Interviewer: The target is a putative sporulation initiation phosphotransferase F from Desulfobacteraceae, with this sequence: MPQETEIPVLASHMGNNETVMIIDDVAEQIEIATVILKKLGYRAVSASSGEEAITYLKSASVDILILDMVMEPGMDGLDTYKKILEIHPGQKAVIVSGYAENNRVKQLQRLGATHYVKKPYTIDKIGKALKEALEK

The binder is a nanobody, numbered sequentially rather than by an antibody scheme, and starts as: QVQLQESGGGLVQPGGSLRLSCAASGSLFSFLNLGWYRQDPGKGRELVALISTKGGTMYAGSVKGRFTISRDNAKNTVYLEMSSLKPEDTAVYYCNAIRIIGSGDDEDFWGQGTQVTVSS

A model of the two together, with the target as the first chain:
Amino acid sequence: MPQETEIPVLASHMGNNETVMIIDDVAEQIEIATVILKKLGYRAVSASSGEEAITYLKSASVDILILDMVMEPGMDGLDTYKKILEIHPGQKAVIVSGYAENNRVKQLQRLGATHYVKKPYTIDKIGKALKEALEK
Amino acid sequence: QVQLQESGGGLVQPGGSLRLSCAASGSLFSFLNLGWYRQDPGKGRELVALISTKGGTMYAGSVKGRFTISRDNAKNTVYLEMSSLKPEDTAVYYCNAIRIIGSGDDEDFWGQGTQVTVSS
Repeated sequence: MPQETEIPVLASHMGNNETVMIIDDVAEQIEIATVILKKLGYRAVSASSGEEAITYLKSASVDILILDMVMEPGMDGLDTYKKILEIHPGQKAVIVSGYAENNRVKQLQRLGATHYVKKPYTIDKIGKALKEALEK
Repeated sequence: QVQLQESGGGLVQPGGSLRLSCAASGSLFSFLNLGWYRQDPGKGRELVALISTKGGTMYAGSVKGRFTISRDNAKNTVYLEMSSLKPEDTAVYYCNAIRIIGSGDDEDFWGQGTQVTVSS
């Protein structure tokens, strides 16, 4: 049991209350990512599609995205990020994908989403990617 | 109110297996995201595995492929199946539950811990 009112520092990289938006069409993935983000010291918001994310971001901002490359039906991660950049130039993002880096992932990276994490990812990998992306 | 009780810890040889169980009191179990943490004396806690209300899972890199988290909502119980155990897995393992509230004040619950010792 913790000896204090606050949870001890995790072995994974900790955030500093930055707001992370999870953009993923799989509800189970959104839910587990939300839990881990809160445990890593982040605030979490989510969107189940690129379209939903864009709608939210027209009236709000977030510090960084966790952006799923493959979302069906509708916009994929590249299409989504391009639209987000029209609203929030320079929007930081970590790309997540079940596939090896392909041409569309490379396009995302050239647009500014330079950090990539292959699914299924671990707590440590996503924590490190977020911390590095927020520092740059 | 949620109370968590871990069981299944013990002494095991390297390469061995254990199954940890965590029983939850109350009627809220299906709304809980559940996890297992571990802690060596004098060190911070390591988040080992999480399972969401909908069954999504995520693991620490150090245990992925060796540990499996699962839940049985009918029994109000979360499990950690540990295989290929190593001496570095020696720790007190804590069951954790979090109820996410949309207002941002999540409810966080902890068990008392169960000792796992991996030693020849």

Where does it sit?

Designer: Against a target helix bearing acidic E28 and E31, hydrophobic I32, V35 and I36, and basic K38 and K39, and against the nearby stretch from P120 to D124. Every structure and binding outcome here is computed, not measured.

Interviewer: Does K54L, in the binder's CDR2, leave binding unchanged?

Designer: No, predicted binding goes up. Leucine keeps the lysine's packing and backbone hydrogen bond with target E31, and also rests against A27 and E28. Covering that part of the helix seems more useful than a positive charge, despite the acids nearby. This mutant becomes the parent sequence, on which further swaps are made.

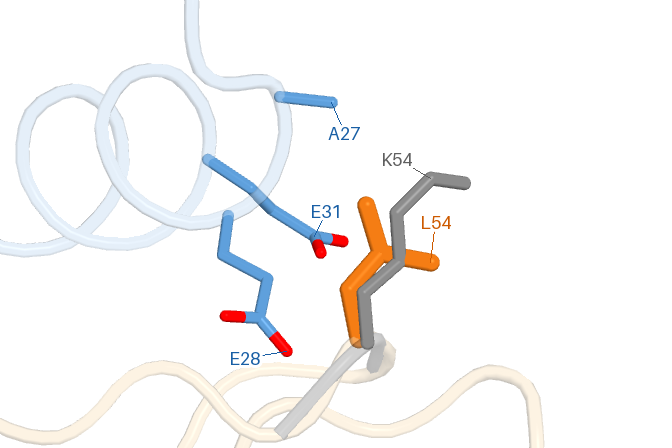
K54L beside target A27, E28 and E31, with the old side chain gray, the new one orange and target residues blue. These views use one predicted model apiece and draw its polar contacts as dashes; the discussion ignores those that don't recur across predictions.

Interviewer: Is M58L, also in CDR2, predicted to improve on the parent sequence?

Designer: No, they are roughly equal. Leucine retains methionine's contacts with target I32, I36 and Y121 but misses T122 and I123, and binder Y59 loses its backbone hydrogen bond to I123. The contacts don't explain why this costs so little. M58 stays.

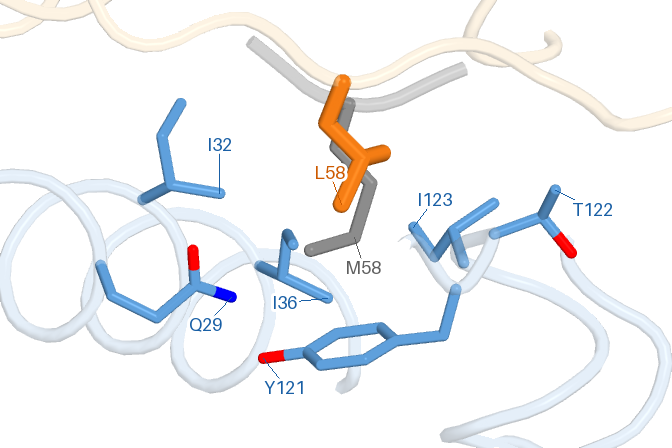
M58L with target I32, I36, Y121, T122 and I123.

Interviewer: D106S in CDR3: good idea or bad idea for binding?

Designer: Bad idea; predicted binding drops. The aspartate forms a salt bridge with target K38, while serine finds no lasting contact. A new backbone hydrogen bond from binder S103 to K38 apparently doesn't compensate in this setting, so D106 stays.

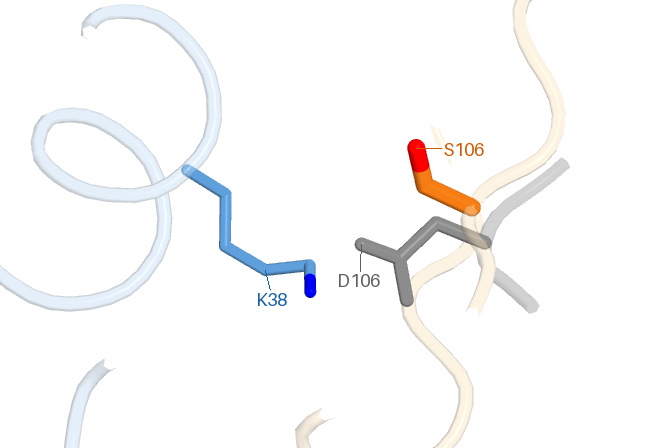
D106S with target K38.

Interviewer: What about I98M in CDR3? Worth it?

Designer: Probably, yes. A gain in binding is predicted. Isoleucine lies against target K39, whereas methionine reaches both K38 and K39, and binder L50 now meets K39 too. A longer, flexible side chain plausibly fits better along the lysines' hydrocarbon stems. I98M joins the parent sequence.

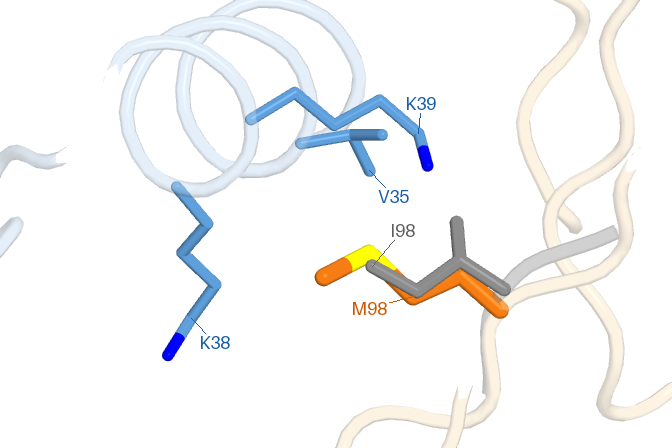
I98M with target V35, K38 and K39.

Interviewer: True or false: L50Y+Y59R, both in CDR2, would favor binding.

Designer: False; it is predicted to disfavor binding strongly. In the parent sequence, L50 nestles against target V35, I36 and K39, and Y59 pairs its backbone with target I123. The mutant has no reliable placement. Tyrosine may crowd the helix, but neither swap can be blamed alone, and both are dropped.

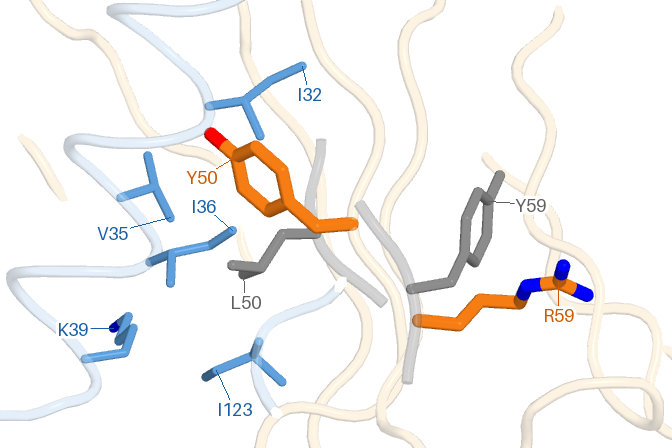
L50Y+Y59R with target I32, V35, I36, K39 and I123.

Interviewer: Estimate whether D106S improves, impairs or maintains binding now that the binder carries M98.

Designer: It likely maintains predicted binding. The salt bridge again disappears, leaving serine just grazing target K38, while binder M98 gains contact with target V35. The methionine may cushion a loss that matters in the earlier background. With no gain, D106 stays.

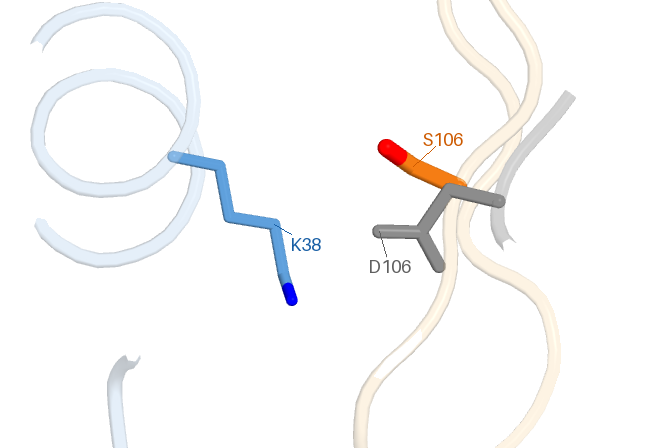
D106S beside target K38.

Interviewer: Does L50E+T57I, in CDR2, leave binding unchanged?

Designer: No, predicted binding falls sharply, and the mutant's position on the target is uncertain. Binder T57 only brushes target I32, but L50 covers target V35 and I36, where burying a charge should be costly. That makes glutamate the likelier culprit, though it isn't isolated. Neither swap is kept.

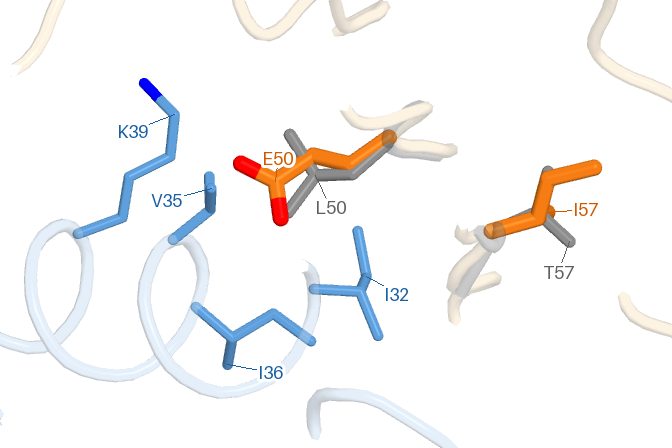
L50E+T57I laid onto the parent sequence's pose, with target I32, V35, I36 and K39.

Interviewer: Would S52R, in CDR2, be an improvement on the parent sequence?

Designer: No, the prediction is a large step backward. The small serine hydrogen-bonds to target E31 and tucks against E31 and I32. With arginine, no convincing complex emerges. Its charge might suit the glutamate, but there is probably too little room. S52 stays.

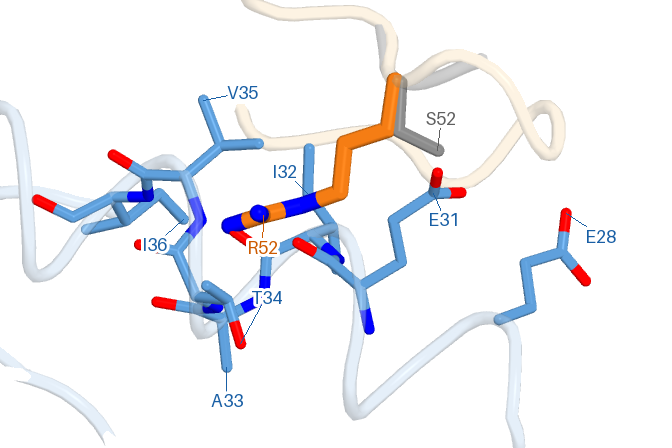
S52R laid onto the parent sequence's pose, with target residues including E28, E31, I32 and V35.

Interviewer: N33D+T53D, in CDR1 and CDR2: good idea or bad idea?

Designer: Bad idea; modelled binding drops steeply. Binder N33 touches target V35, and binder T53 hydrogen-bonds to target E31. The mutant can't be placed with confidence, perhaps because the added negative charges repel E31. Both swaps are discarded.

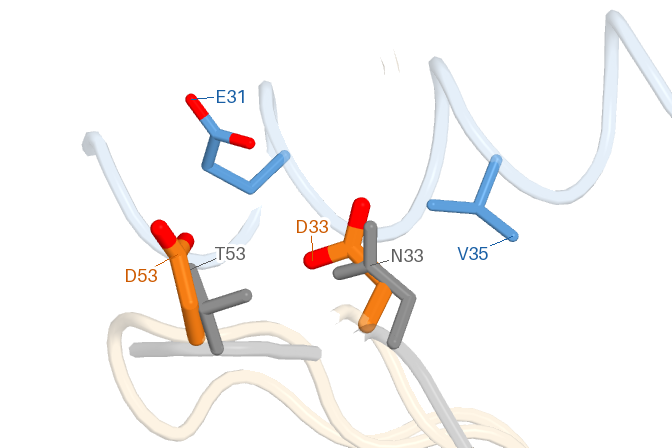
N33D+T53D with target E31 and V35.

Interviewer: Back at binder position 54, is L54F worth it?

Designer: Probably not; binding is predicted to fall. Phenylalanine keeps the packing and backbone hydrogen bond with target E31 but loses E28, which the original lysine also misses. Leucine's advantage therefore seems to involve shape as well as hydrophobicity, and it stays.

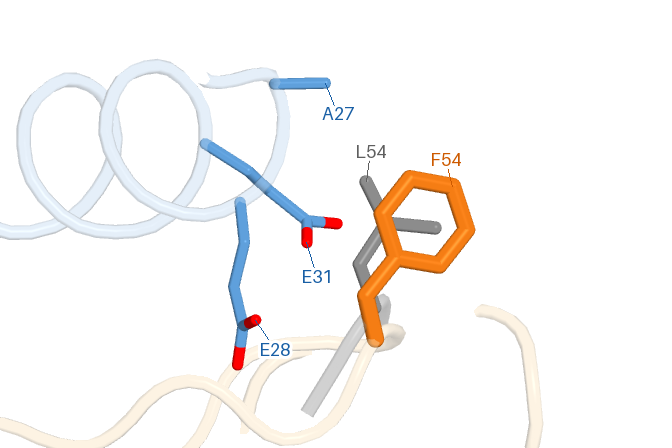
L54F with target A27, E28 and E31.

Interviewer: True or false: M58W would favor binding relative to the parent sequence.

Designer: False; it is expected to disfavor binding. Tryptophan still meets target I32 and I36 and adds a hydrogen bond to the Y121 backbone, but gives up packing along Y121, T122 and I123. The backbone hydrogen bonds from binder G56 to target E28 and binder Y59 to target I123 also vanish. The bulky ring may displace CDR2, outweighing new packing elsewhere. M58 stays.

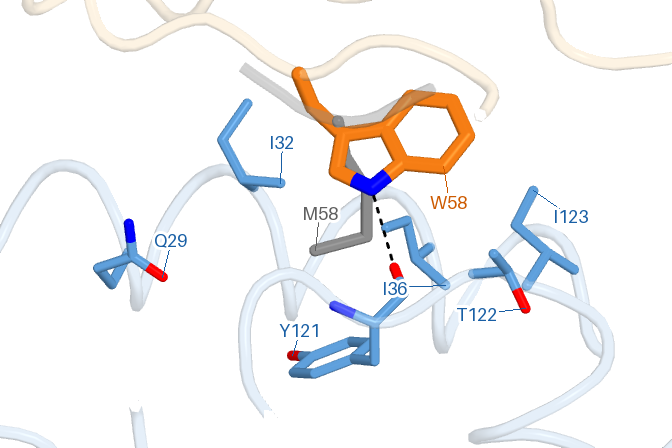
M58W with target I32, I36, Y121, T122 and I123.

Interviewer: Estimate whether Y59V improves, impairs or maintains binding.

Designer: It likely maintains it, going by the prediction. This CDR2 residue bonds to target I123 backbone to backbone, which valine does too, so the aromatic ring appears dispensable. The parent sequence keeps Y59.

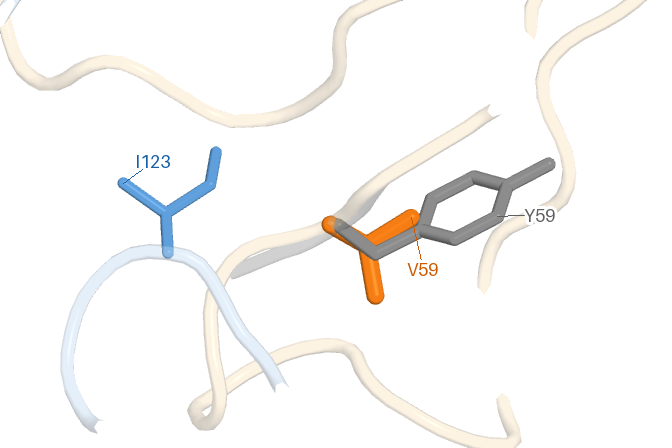
Y59V with target I123.

Interviewer: Does N33I, in CDR1, leave binding unchanged?

Designer: No, computed binding goes down a long way. Isoleucine keeps the contact with target V35 and adds one with E31, but binder L54 loses both its packing and its backbone hydrogen bond there. The branched, nonpolar side chain may disturb how CDR2 holds E31, and extra packing elsewhere doesn't rescue it. N33 stays.

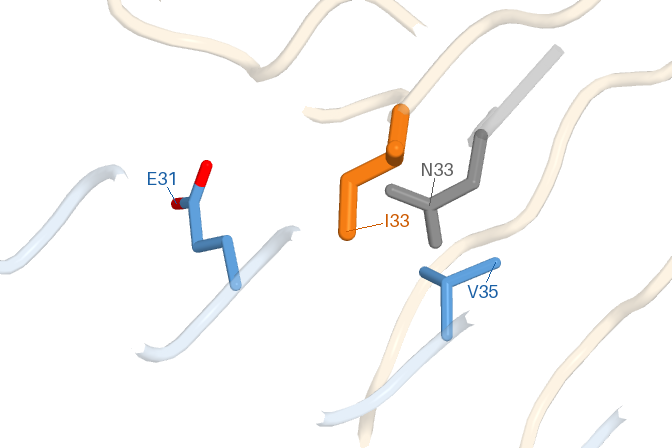
N33I with target E31 and V35.

Interviewer: Is N33D alone predicted to be an improvement?

Designer: No, a step backward in predicted binding. Aspartate resembles asparagine in shape and still touches target V35, but it puts a negative charge near target E31, which loses its hydrogen bond with binder S52. Repulsion is the likely cause. The setback is smaller than with N33D+T53D, suggesting T53D adds harm in that pair. N33 is retained.

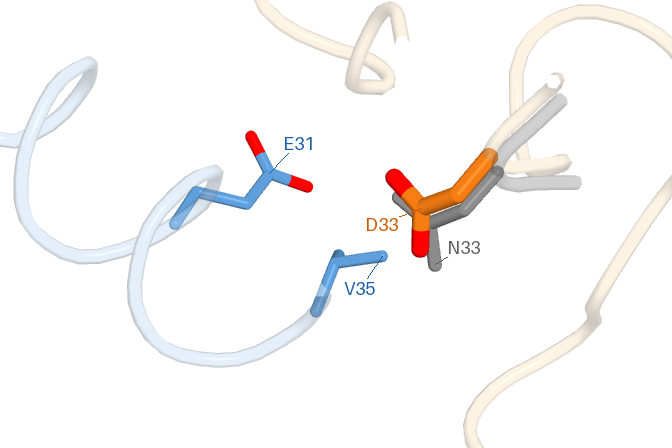
N33D with target E31 and V35.

Interviewer: And T53N in CDR2: good idea or bad idea?

Designer: Bad idea; predicted affinity drops. Threonine hydrogen-bonds to target E31, while asparagine hardly makes contact, and binder S52 and L54 lose their hydrogen bonds to E31 as well. A new backbone bond between framework R45 and target L10 doesn't offset this. The site seems to need a particular geometry as well as polarity, so T53 stays.

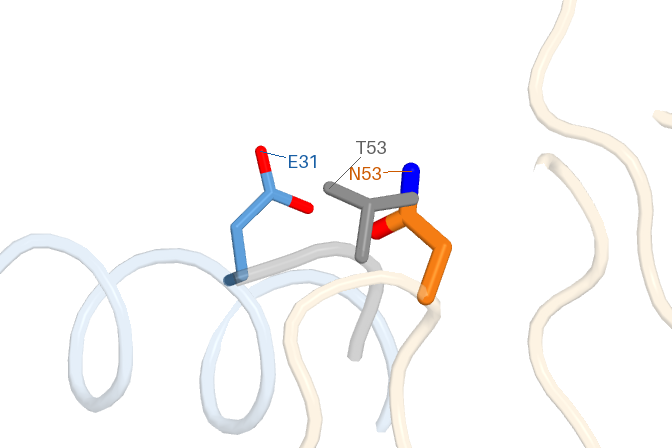
T53N with target E31.

Interviewer: How about G56R in CDR2? Worth it?

Designer: Probably not; binding is predicted to fall heavily. Glycine's backbone hydrogen-bonds to target E28, and the arginine mutant has no dependable bound arrangement. The loop presumably runs too close to the helix for such a long side chain. The swap is dropped.

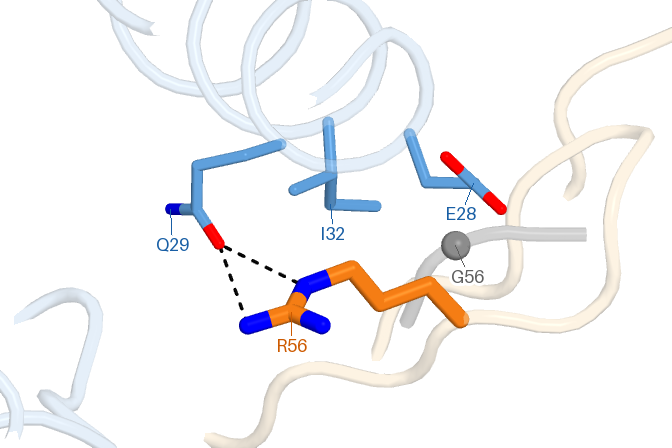
G56R with target E28, Q29 and I32.

Interviewer: True or false: G56A+G102N, in CDR2 and CDR3, would favor binding.

Designer: True, according to the prediction. Alanine trades glycine's backbone hydrogen bond for packing against target E28 and I32, while binder S52 loses contact with I32. Binder position 102 has no persistent target contact before or after. A methyl group may fill a space too small for arginine, but neither swap is tested alone, so the credit belongs to the pair. Both enter the parent sequence.

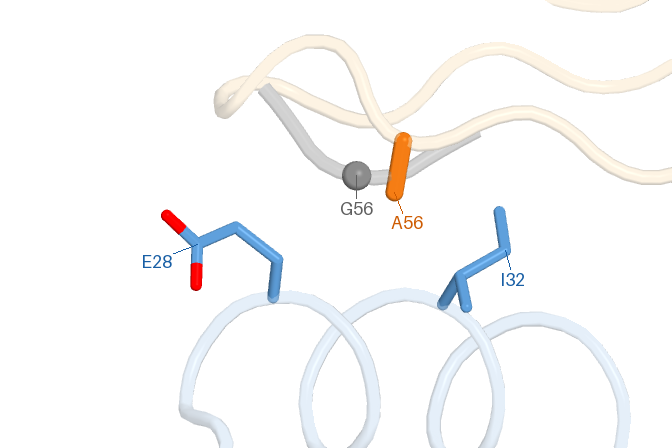
G56A with target E28 and I32.

Interviewer: Estimate whether S103P+D106S, in CDR3, improves, impairs or maintains binding.

Designer: It likely impairs modelled binding. Binder position 103, previously without a stable contact, gains a backbone hydrogen bond to target K38, but position 106 loses its salt bridge and packing with that lysine. Since D106S alone is harmful in one background and neutral in another, proline's stiffening of the loop may also contribute. Neither swap is kept.

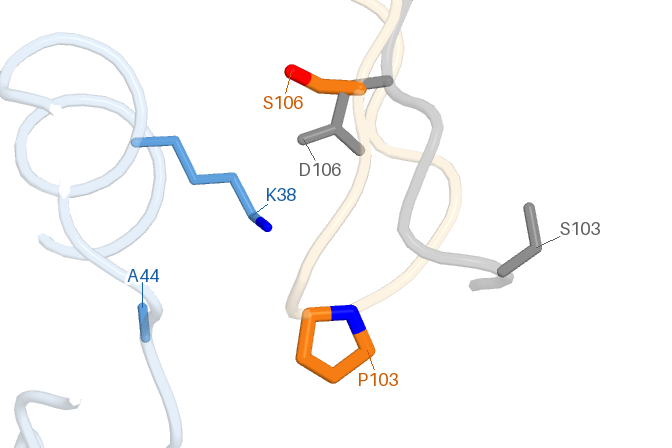
S103P+D106S with target K38 and A44, the old binder laid onto the new pose.

Interviewer: Which design comes out best overall?

Designer: K54L+G56A+I98M+G102N, which has a confidently modelled interface and is predicted to bind far better than the starting design: QVQLQESGGGLVQPGGSLRLSCAASGSLFSFLNLGWYRQDPGKGRELVALISTLGATMYAGSVKGRFTISRDNAKNTVYLEMSSLKPEDTAVYYCNAMRIINSGDDEDFWGQGTQVTVSS

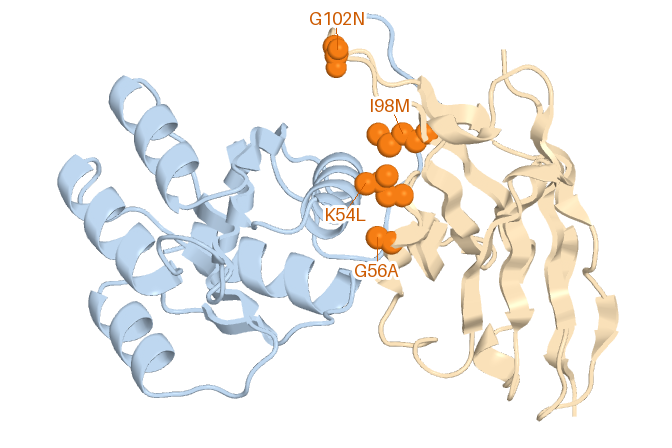
The whole final complex, with the target pale blue, the binder pale orange and side chains that differ from the start as orange spheres.

Interviewer: What does this target want from a binder?

Designer: The predictions favor a CDR2 that fits the helix closely. Around target E31, that means hydrogen bonds from binder S52, T53 and the backbone of position 54, with neutral N33 nearby. For packing, they favor moderately sized nonpolar side chains on the binder: leucine at 50 and 54, and methionine or leucine at 58. Position 56 does best small, with alanine favored in combination with N102. Position 59 works through its backbone and tolerates valine.

At target K38 and K39, they favor binder M98 along the lysine stems, with D106 and D108 meeting the charged tips, although the value of D106 varies with background and D108 is untested. They argue against arginine at binder 52 or 56, large aromatic rings at 54 or 58, aspartate or isoleucine at 33, and asparagine at 53. Charge or bulk at 50 also looks risky, though that evidence comes only from paired swaps.